Minibinder substitutions against a Bacillaceae DUF3006 domain-containing protein

The target was a DUF3006 domain-containing protein from Bacillaceae.

Target sequence: MRKFIVDSIENELVTLLSKENEMEQVVVARSDFQENITDGDVIEATINEKCKVDSYKILDDETTTLKKKNEELLKKILNKNKH

Starting binder sequence: DLELVSRFNEAMRAFLRRARESRDPGEVDFLIRSLENYYARTMAEGAGASPEIRALIRNTFDMTRERFKERAAELRQ

Computed backbone of the complex, before any changes:
């Protein structure tokens, strides 16, 4: 299983970025997920040659950590721009 | 290295989350300017990066900026 970040969800398509190499993306059907997923979720998944999700697990702790890190990053970016 | 791309993508995700949560189109418009400034700084930092990496960052930025414009338009309806 490989780790992915849910980058975007549009028109029943989910774009996943490889956590190890975000230049690598895979597009899968939203219907392949039984749970309501959102952008910014971190998952482990096995994706077959036809771009279907064979199995997945949402990594709740990693998702929460990443979202907090991203909020802190945004605050730093906006603070630098207050000049 | 891929760290520049990963860091830029993390920032884009943070910006998009803030725009999605916002209910003020003026805030979204302000965030576009912040996004553009961050992109300029990232491209300056990555001046020595490969053309492929620089193109990926540019494409990601362009897509993010379009999503912001769409969000601001949604909020004005």
């Amino acid at each position: 299983m490989r780790k992915f970040i849910v980058d975007s969800i549009e028109n029943e398509l989910v774009t996943l970025l490889s956590k190890e190499n975000e230049m690598e993306q895979v597009v899968v059907a939203r219907s392949d997920f039984q749970e309501n997923i959102t952008d910014g979720d971190v998952i482990e998944a096995t994706i077959n040659e036809k771009c279907k999700v064979d199995s997945y697990k949402i990594l709740d702790d990693e998702t929460t950590t990443l979202k907090k890190k991203n909020e802190e990053l945004l605050k730093k970016i906006l603070n630098k721009n207050k000049h | 290295d891929l760290e520049l791309v990963s860091r830029f993508n993390e920032a884009m995700r943070a910006f998009l989350r803030r725009a999605r949560e916002s209910r003020d189109p003026g805030e979204v418009d302000f965030l576009i300017r912040s996004l553009e400034n961050y992109y300029a700084r990232t491209m300056a930092e990555g001046a020595g990066a490969s053309p492929e990496i620089r193109a990926l960052i540019r494409n990601t930025f362009d897509m993010t900026r379009e999503r912001f414009k769409e969000r601001a338009a949604e909020l004005r309806q």

All structures and binding changes described here were predicted by computation, and none was measured.

The first mutant was Ser6→Val in helix 1 of the binder, where serine only grazed target Glu22. In the modelled complex, this was an affinity-reducing change, so the starting design remained the baseline. The mutant could not be placed reliably on the target, which left the cause unclear.

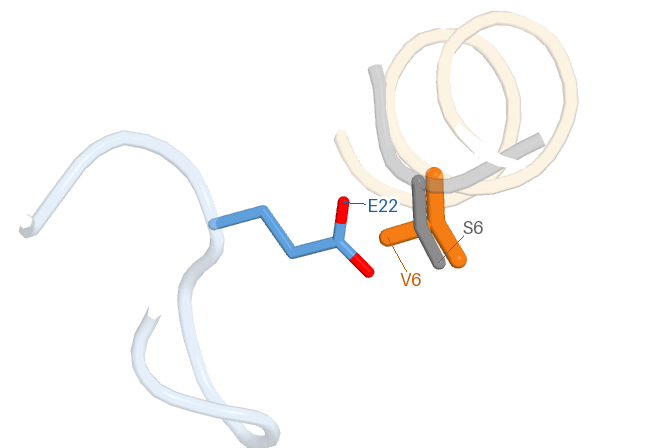
Ser6→Val beside target Glu22, with the old side chain in gray, the new one in orange and the target in blue. Throughout, dashed lines are the polar contacts of just the one model drawn; the text counts only contacts that most of the models share.

Glu52→Trp replaced a helix 3 glutamate that rested against target Met23. Compared with the baseline, the computed outcome was negative for binding. The predicted arrangement of the complex was too uncertain to show what the bulky tryptophan did.

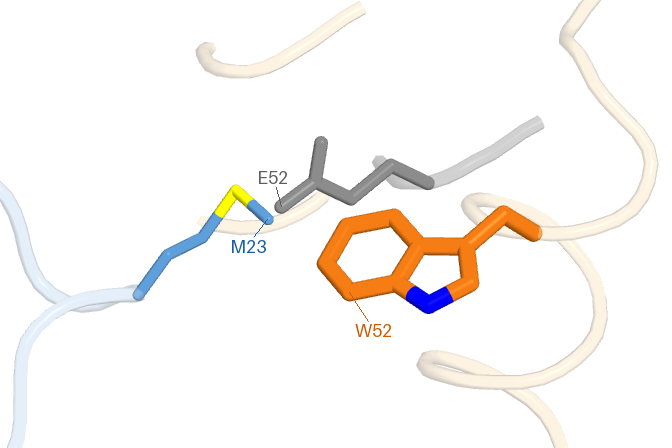
Glu52→Trp beside target Met23.

Leu16→Arg changed a helix 1 leucine that had no consistent contact with the target. It produced far tighter predicted binding and became the baseline. Arg16 formed a salt bridge with target Asp7 and a hydrogen bond to its backbone, while binder Ala14 and Phe30 gained packing against target Leu74 and Leu78, respectively. Reaching the aspartate plausibly helped, although removing the leucine may also have mattered.

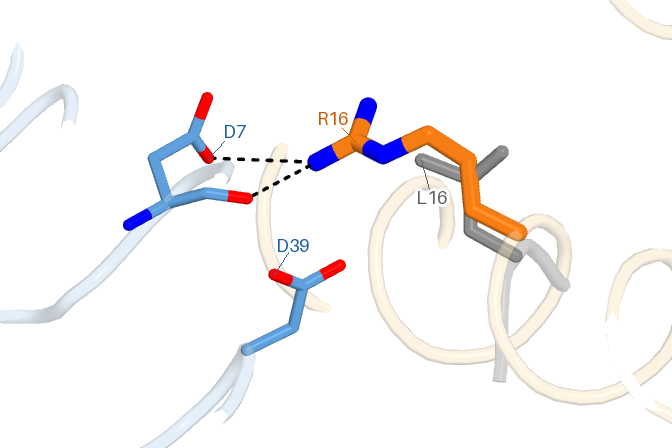
Leu16→Arg with target Asp7 and Asp39.

Arg67→Lys altered a helix 3 residue that formed a salt bridge with target Glu10. The variant was predicted to be roughly affinity-neutral and was not kept. Lysine made the same bridge, suggesting that either positive side chain could serve there.

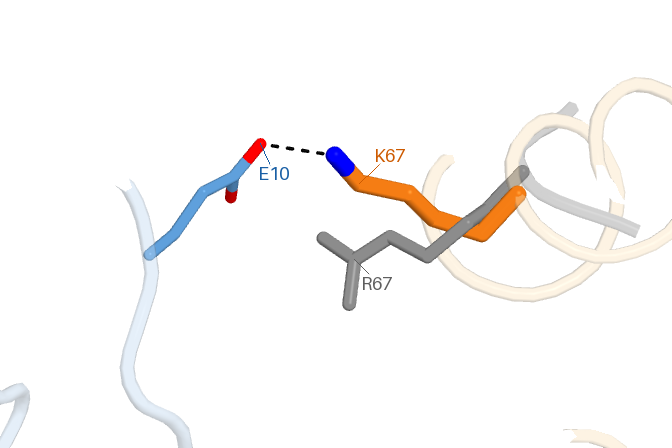
Arg67→Lys beside target Glu10.

The next mutant combined Arg13→Met/Arg18→Lys/Asn37→Arg. In helix 1, Arg13 lay against target Ile5 and formed salt bridges with Asp7 and Glu22, and Arg18 contacted target Leu74. In helix 2, Asn37 brushed target Asn81. The computed outcome was strongly negative for binding, and the baseline stood. Met13 and Lys18 retained the packing and Arg37 settled against Asn81, but the position 13 salt bridges disappeared, as did contacts from binder Leu2 to target Asn21 and binder Leu31 to target Leu78. Lost charge pairing was a likely contributor, though no substitution was isolated.

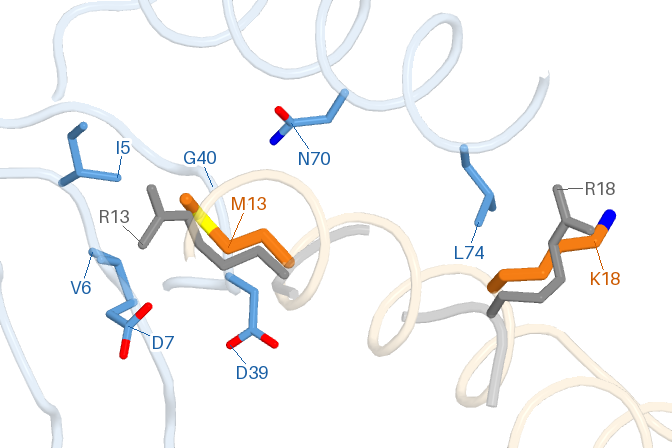
Arg13→Met/Arg18→Lys with target residues including Ile5, Asp7 and Leu74.

Leu2→Gln/Arg13→Met/Arg67→Phe joined the same methionine to changes at Leu2, which touched target Asn21 and Met23, and Arg67, the partner of target Glu10. It produced far looser predicted binding than the baseline. Gln2 held only Met23, Met13 again met Ile5 without salt bridges, and Phe67 made no lasting contact. The shared Arg13→Met was a reasonable suspect in both mutants, but the accompanying substitutions could also have been costly.

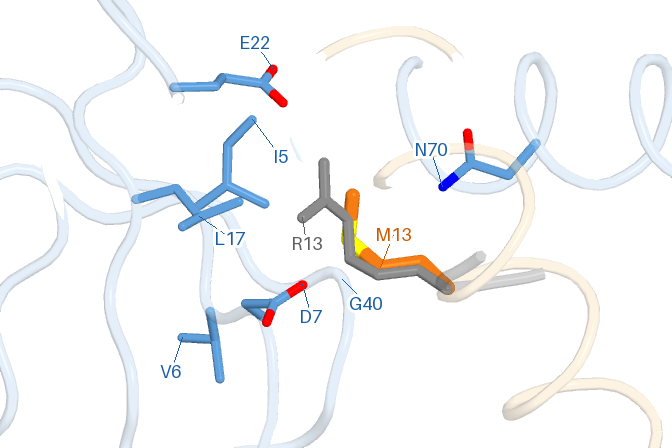
Arg13→Met with target residues including Ile5, Asp7, Leu17 and Glu22.

Arg16→Lys exchanged the arginine that engaged both the side chain and the backbone of target Asp7. In the modelled complex, this reduced affinity, and arginine stayed. Lysine preserved the backbone hydrogen bond but not the salt bridge. A positive charge alone was apparently not what this position needed.

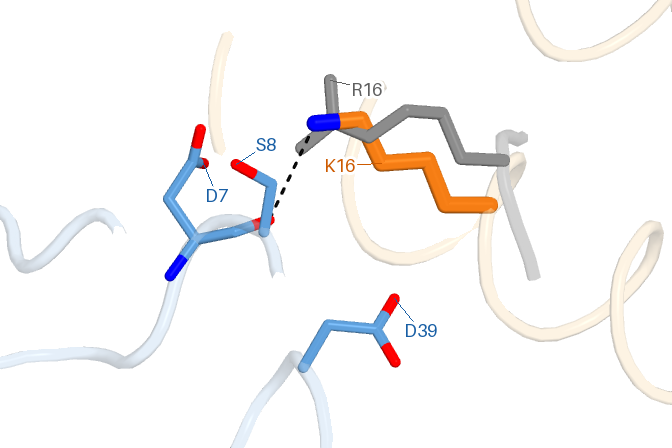
Arg16→Lys with target Asp7, Ser8 and Asp39.

Phe15→Ile replaced a helix 1 aromatic ring that lay against Leu74 and Ile77 on the target's helix. Against the baseline, the computed result was strongly negative for binding. Ile15 reached only Leu74, and packing was also lost between binder Ala14 and target Leu74 and between binder Leu31 and target Leu78. The shorter, branched side chain probably could not cover this hydrophobic surface as the ring had.

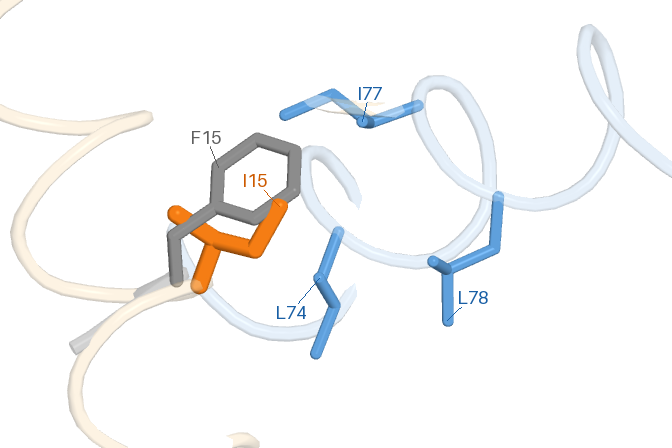
Phe15→Ile with target Leu74, Ile77 and Leu78.

Arg16→Thr/Arg20→Tyr/Phe30→Gln changed the helix 1 arginines paired with target Asp7 and Asp39, along with a helix 2 phenylalanine resting on target Leu78. It produced much looser predicted binding and was set aside. Thr16 only skimmed Asp39, neither Tyr20 nor Gln30 held a contact, and binder Leu31 also left Leu78. The loss of salt bridges and of hydrophobic packing could each have contributed.

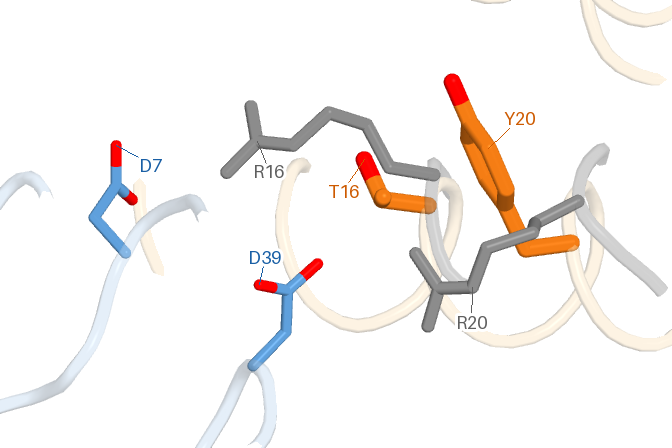
Arg16→Thr/Arg20→Tyr with target Asp7 and Asp39.

Val5→Leu/Arg7→Thr/Glu66→Arg came next. In helix 1, Val5 contacted target Glu22 and Arg7 grazed target Leu73, while Glu66 in helix 3 had no regular partner on the target. The combination was predicted to enhance affinity and became the baseline. Leu5 extended its packing to target Met23, Thr7 still only grazed Leu73, and Arg66 formed a salt bridge with target Glu10. Binder Ala11, Phe15 and Arg18 also gained contacts with target Leu73, Leu78 and Glu71, respectively. Broader packing and better charge matching may both have helped, but no single substitution could be credited.

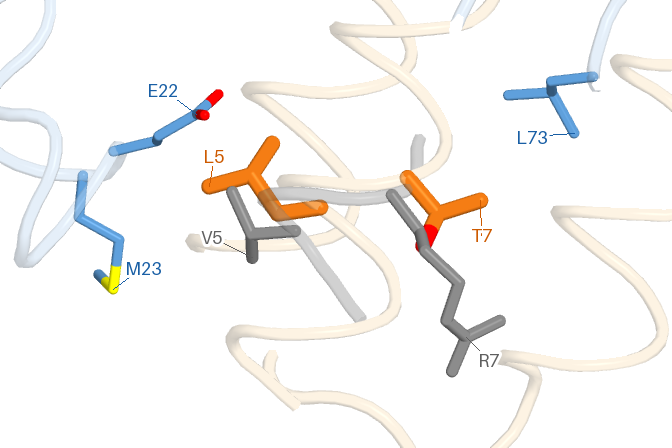
Val5→Leu/Arg7→Thr with target Glu22, Met23 and Leu73.

Arg13→Thr was made alone, at an arginine that now lay against target Ile5 and Asp7 and formed a salt bridge with the latter. The computed effect on binding was strongly negative relative to the baseline. Threonine made only glancing contact with target Asp39, Gly40 and Asn70. It seemed too small to replace the arginine's packing, and it offered no charge for Asp7.

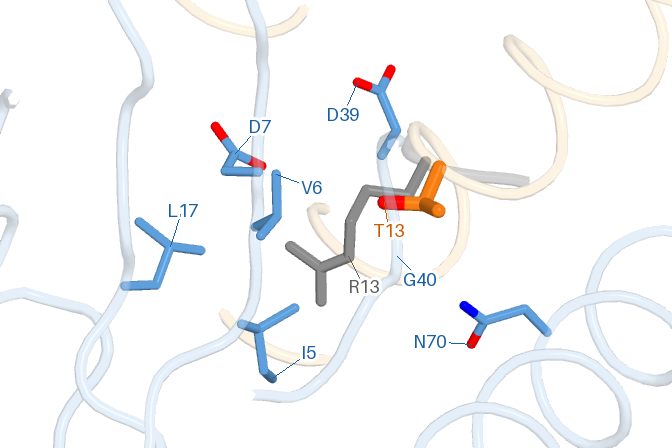
Arg13→Thr with target residues including Ile5, Asp7, Asp39, Gly40 and Asn70.

Asn9→Arg/Glu10→Arg/Arg13→Ile changed that arginine together with neighbors on helix 1. Binder Asn9 had hydrogen-bonded to target Glu22, and binder Glu10 had touched target Leu66 and Asn70 while pairing with Lys69. The mutant produced about equivalent predicted binding and was not kept. Ile13 sat against target Asp39 and Gly40. Arg9 contacted target Leu17 and hydrogen-bonded to Gln25 and the Glu22 backbone, and Arg10 formed a salt bridge with Glu22. Together, these interactions may have offset the loss of Arg13.

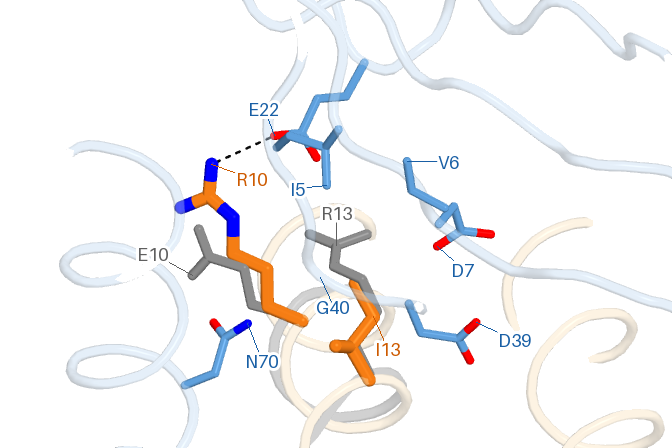
Glu10→Arg/Arg13→Ile with target residues including Asp7, Glu22, Asp39 and Gly40.

Glu10→Gly removed the binder side chain that met target Leu66, Lys69 and Asn70. In the modelled complex, this was an affinity-enhancing change, and it was carried forward. Gly10 scarcely reached Asn70, and binder Arg66 lost its bridge to target Glu10. However, binder Arg17 gained a salt bridge with target Glu71 and no longer sat close to the like charge of target Lys67. The benefit may therefore have been indirect, with the extra room letting helix 1 settle more favorably.

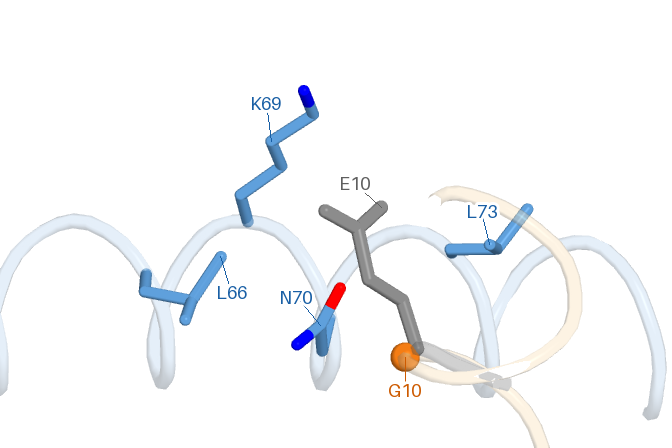
Glu10→Gly with target Leu66, Lys69, Asn70 and Leu73.

Arg16→Asn put a short, neutral amide in place of the arginine bonded to target Asp7. Against the baseline, computed binding was essentially flat, and arginine was retained. Asn16 had no persistent target contact, while binder Asn37 gained a hydrogen bond to target Asn81. The contacts did not explain why asparagine was tolerated when lysine had not been, although the baseline had changed in between. In this background, the bonds from Arg16 to Asp7 appeared dispensable.

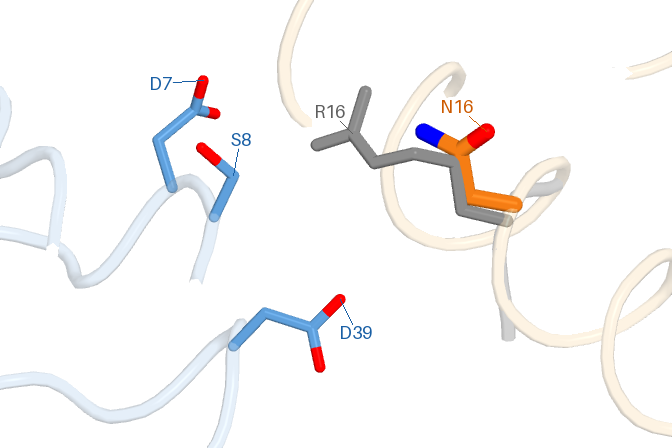
Arg16→Asn with target Asp7, Ser8 and Asp39.

Gly10→Pro replaced the helix 1 glycine that lightly touched target Asn70. It produced far looser predicted binding than the baseline. Proline only brushed target Glu22, Asn70 and Leu73. Binder Ser6 lost its packing against Glu22 and binder Arg20 its bridge to target Asp39, although the binder's Arg66 and Arg67 gained salt bridges. Proline lacks the backbone NH needed for helical hydrogen bonding, so it may have distorted the main binding helix.

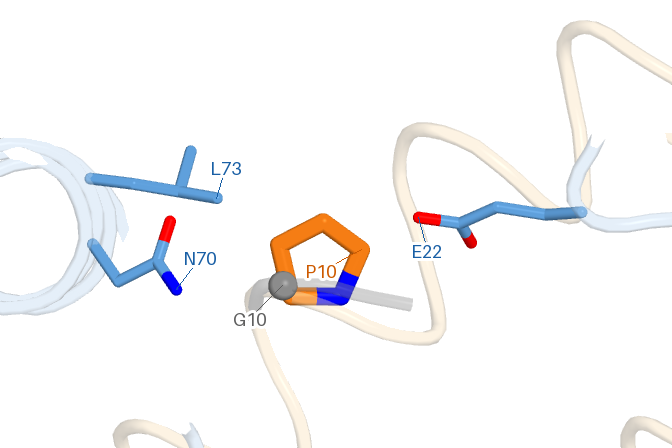
Gly10→Pro with target Glu22, Asn70 and Leu73.

Ala14→Tyr enlarged a helix 1 residue tucked against target Asn70 and Leu74. The variant was predicted to reduce affinity and was not adopted. Tyr14 kept those contacts, added packing against target Lys67 and Glu71, and hydrogen-bonded to the Lys67 backbone, but binder Arg17 lost its salt bridge with Glu71. The ring probably displaced an interaction worth more than those it added.

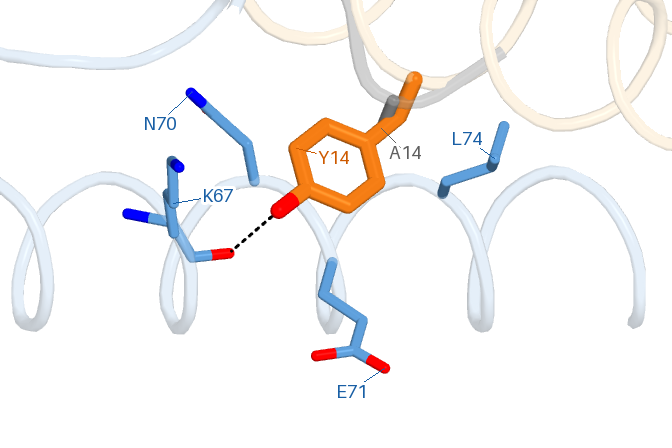
Ala14→Tyr with target Lys67, Asn70, Glu71 and Leu74.

The best design overall carried Val5→Leu/Arg7→Thr/Glu10→Gly/Leu16→Arg/Glu66→Arg. Its predicted binding was far better than that of the starting design, and its interface was modelled with confidence.

Final binder sequence: DLELLSTFNGAMRAFRRRARESRDPGEVDFLIRSLENYYARTMAEGAGASPEIRALIRNTFDMTRRRFKERAAELRQ

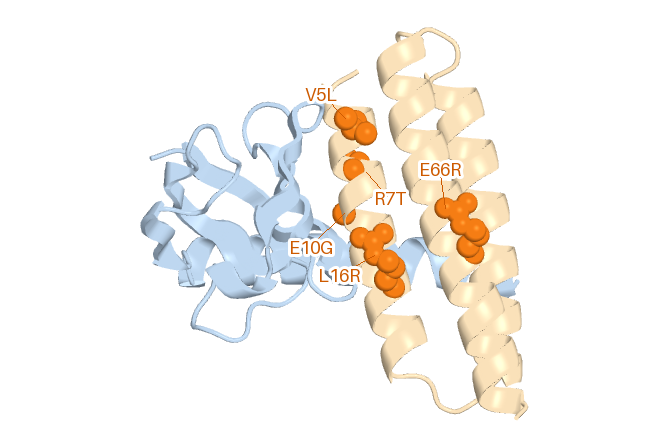
The final complex, with the target in pale blue, the binder in pale orange and side chains that differ from the start as orange spheres.

Taken together, the predictions favored a binder whose helix 1 offered nonpolar side chains to the target's helix and arginines to its acidic residues. The clearest requirements were a large hydrophobic ring at binder position 15, covering target Leu74, Ile77 and Leu78, and arginine at position 13, facing target Asp7. Arg13 was replaced without predicted cost only by isoleucine accompanied by arginines at positions 9 and 10. At position 16, arginine was favored over leucine and lysine, though asparagine later matched it. Binder Arg17, Arg20 and Arg67 paired with target Glu71, Asp39 and Glu10, respectively, and lysine also served at position 67. Binder Leu2 and Leu5 covered target Met23, while helix 2 met target Ile77, Leu78 and Asn81, but these contacts were not tested individually.

Opposite target Asn70, the predictions favored small residues, with glycine at binder position 10 and alanine at 14. They argued against proline at 10, a bulky tyrosine at 14, and shorter branched side chains substituted alone at 13 or 15. Valine at 6 and tryptophan at 52 were also disfavored, for reasons the models left unresolved.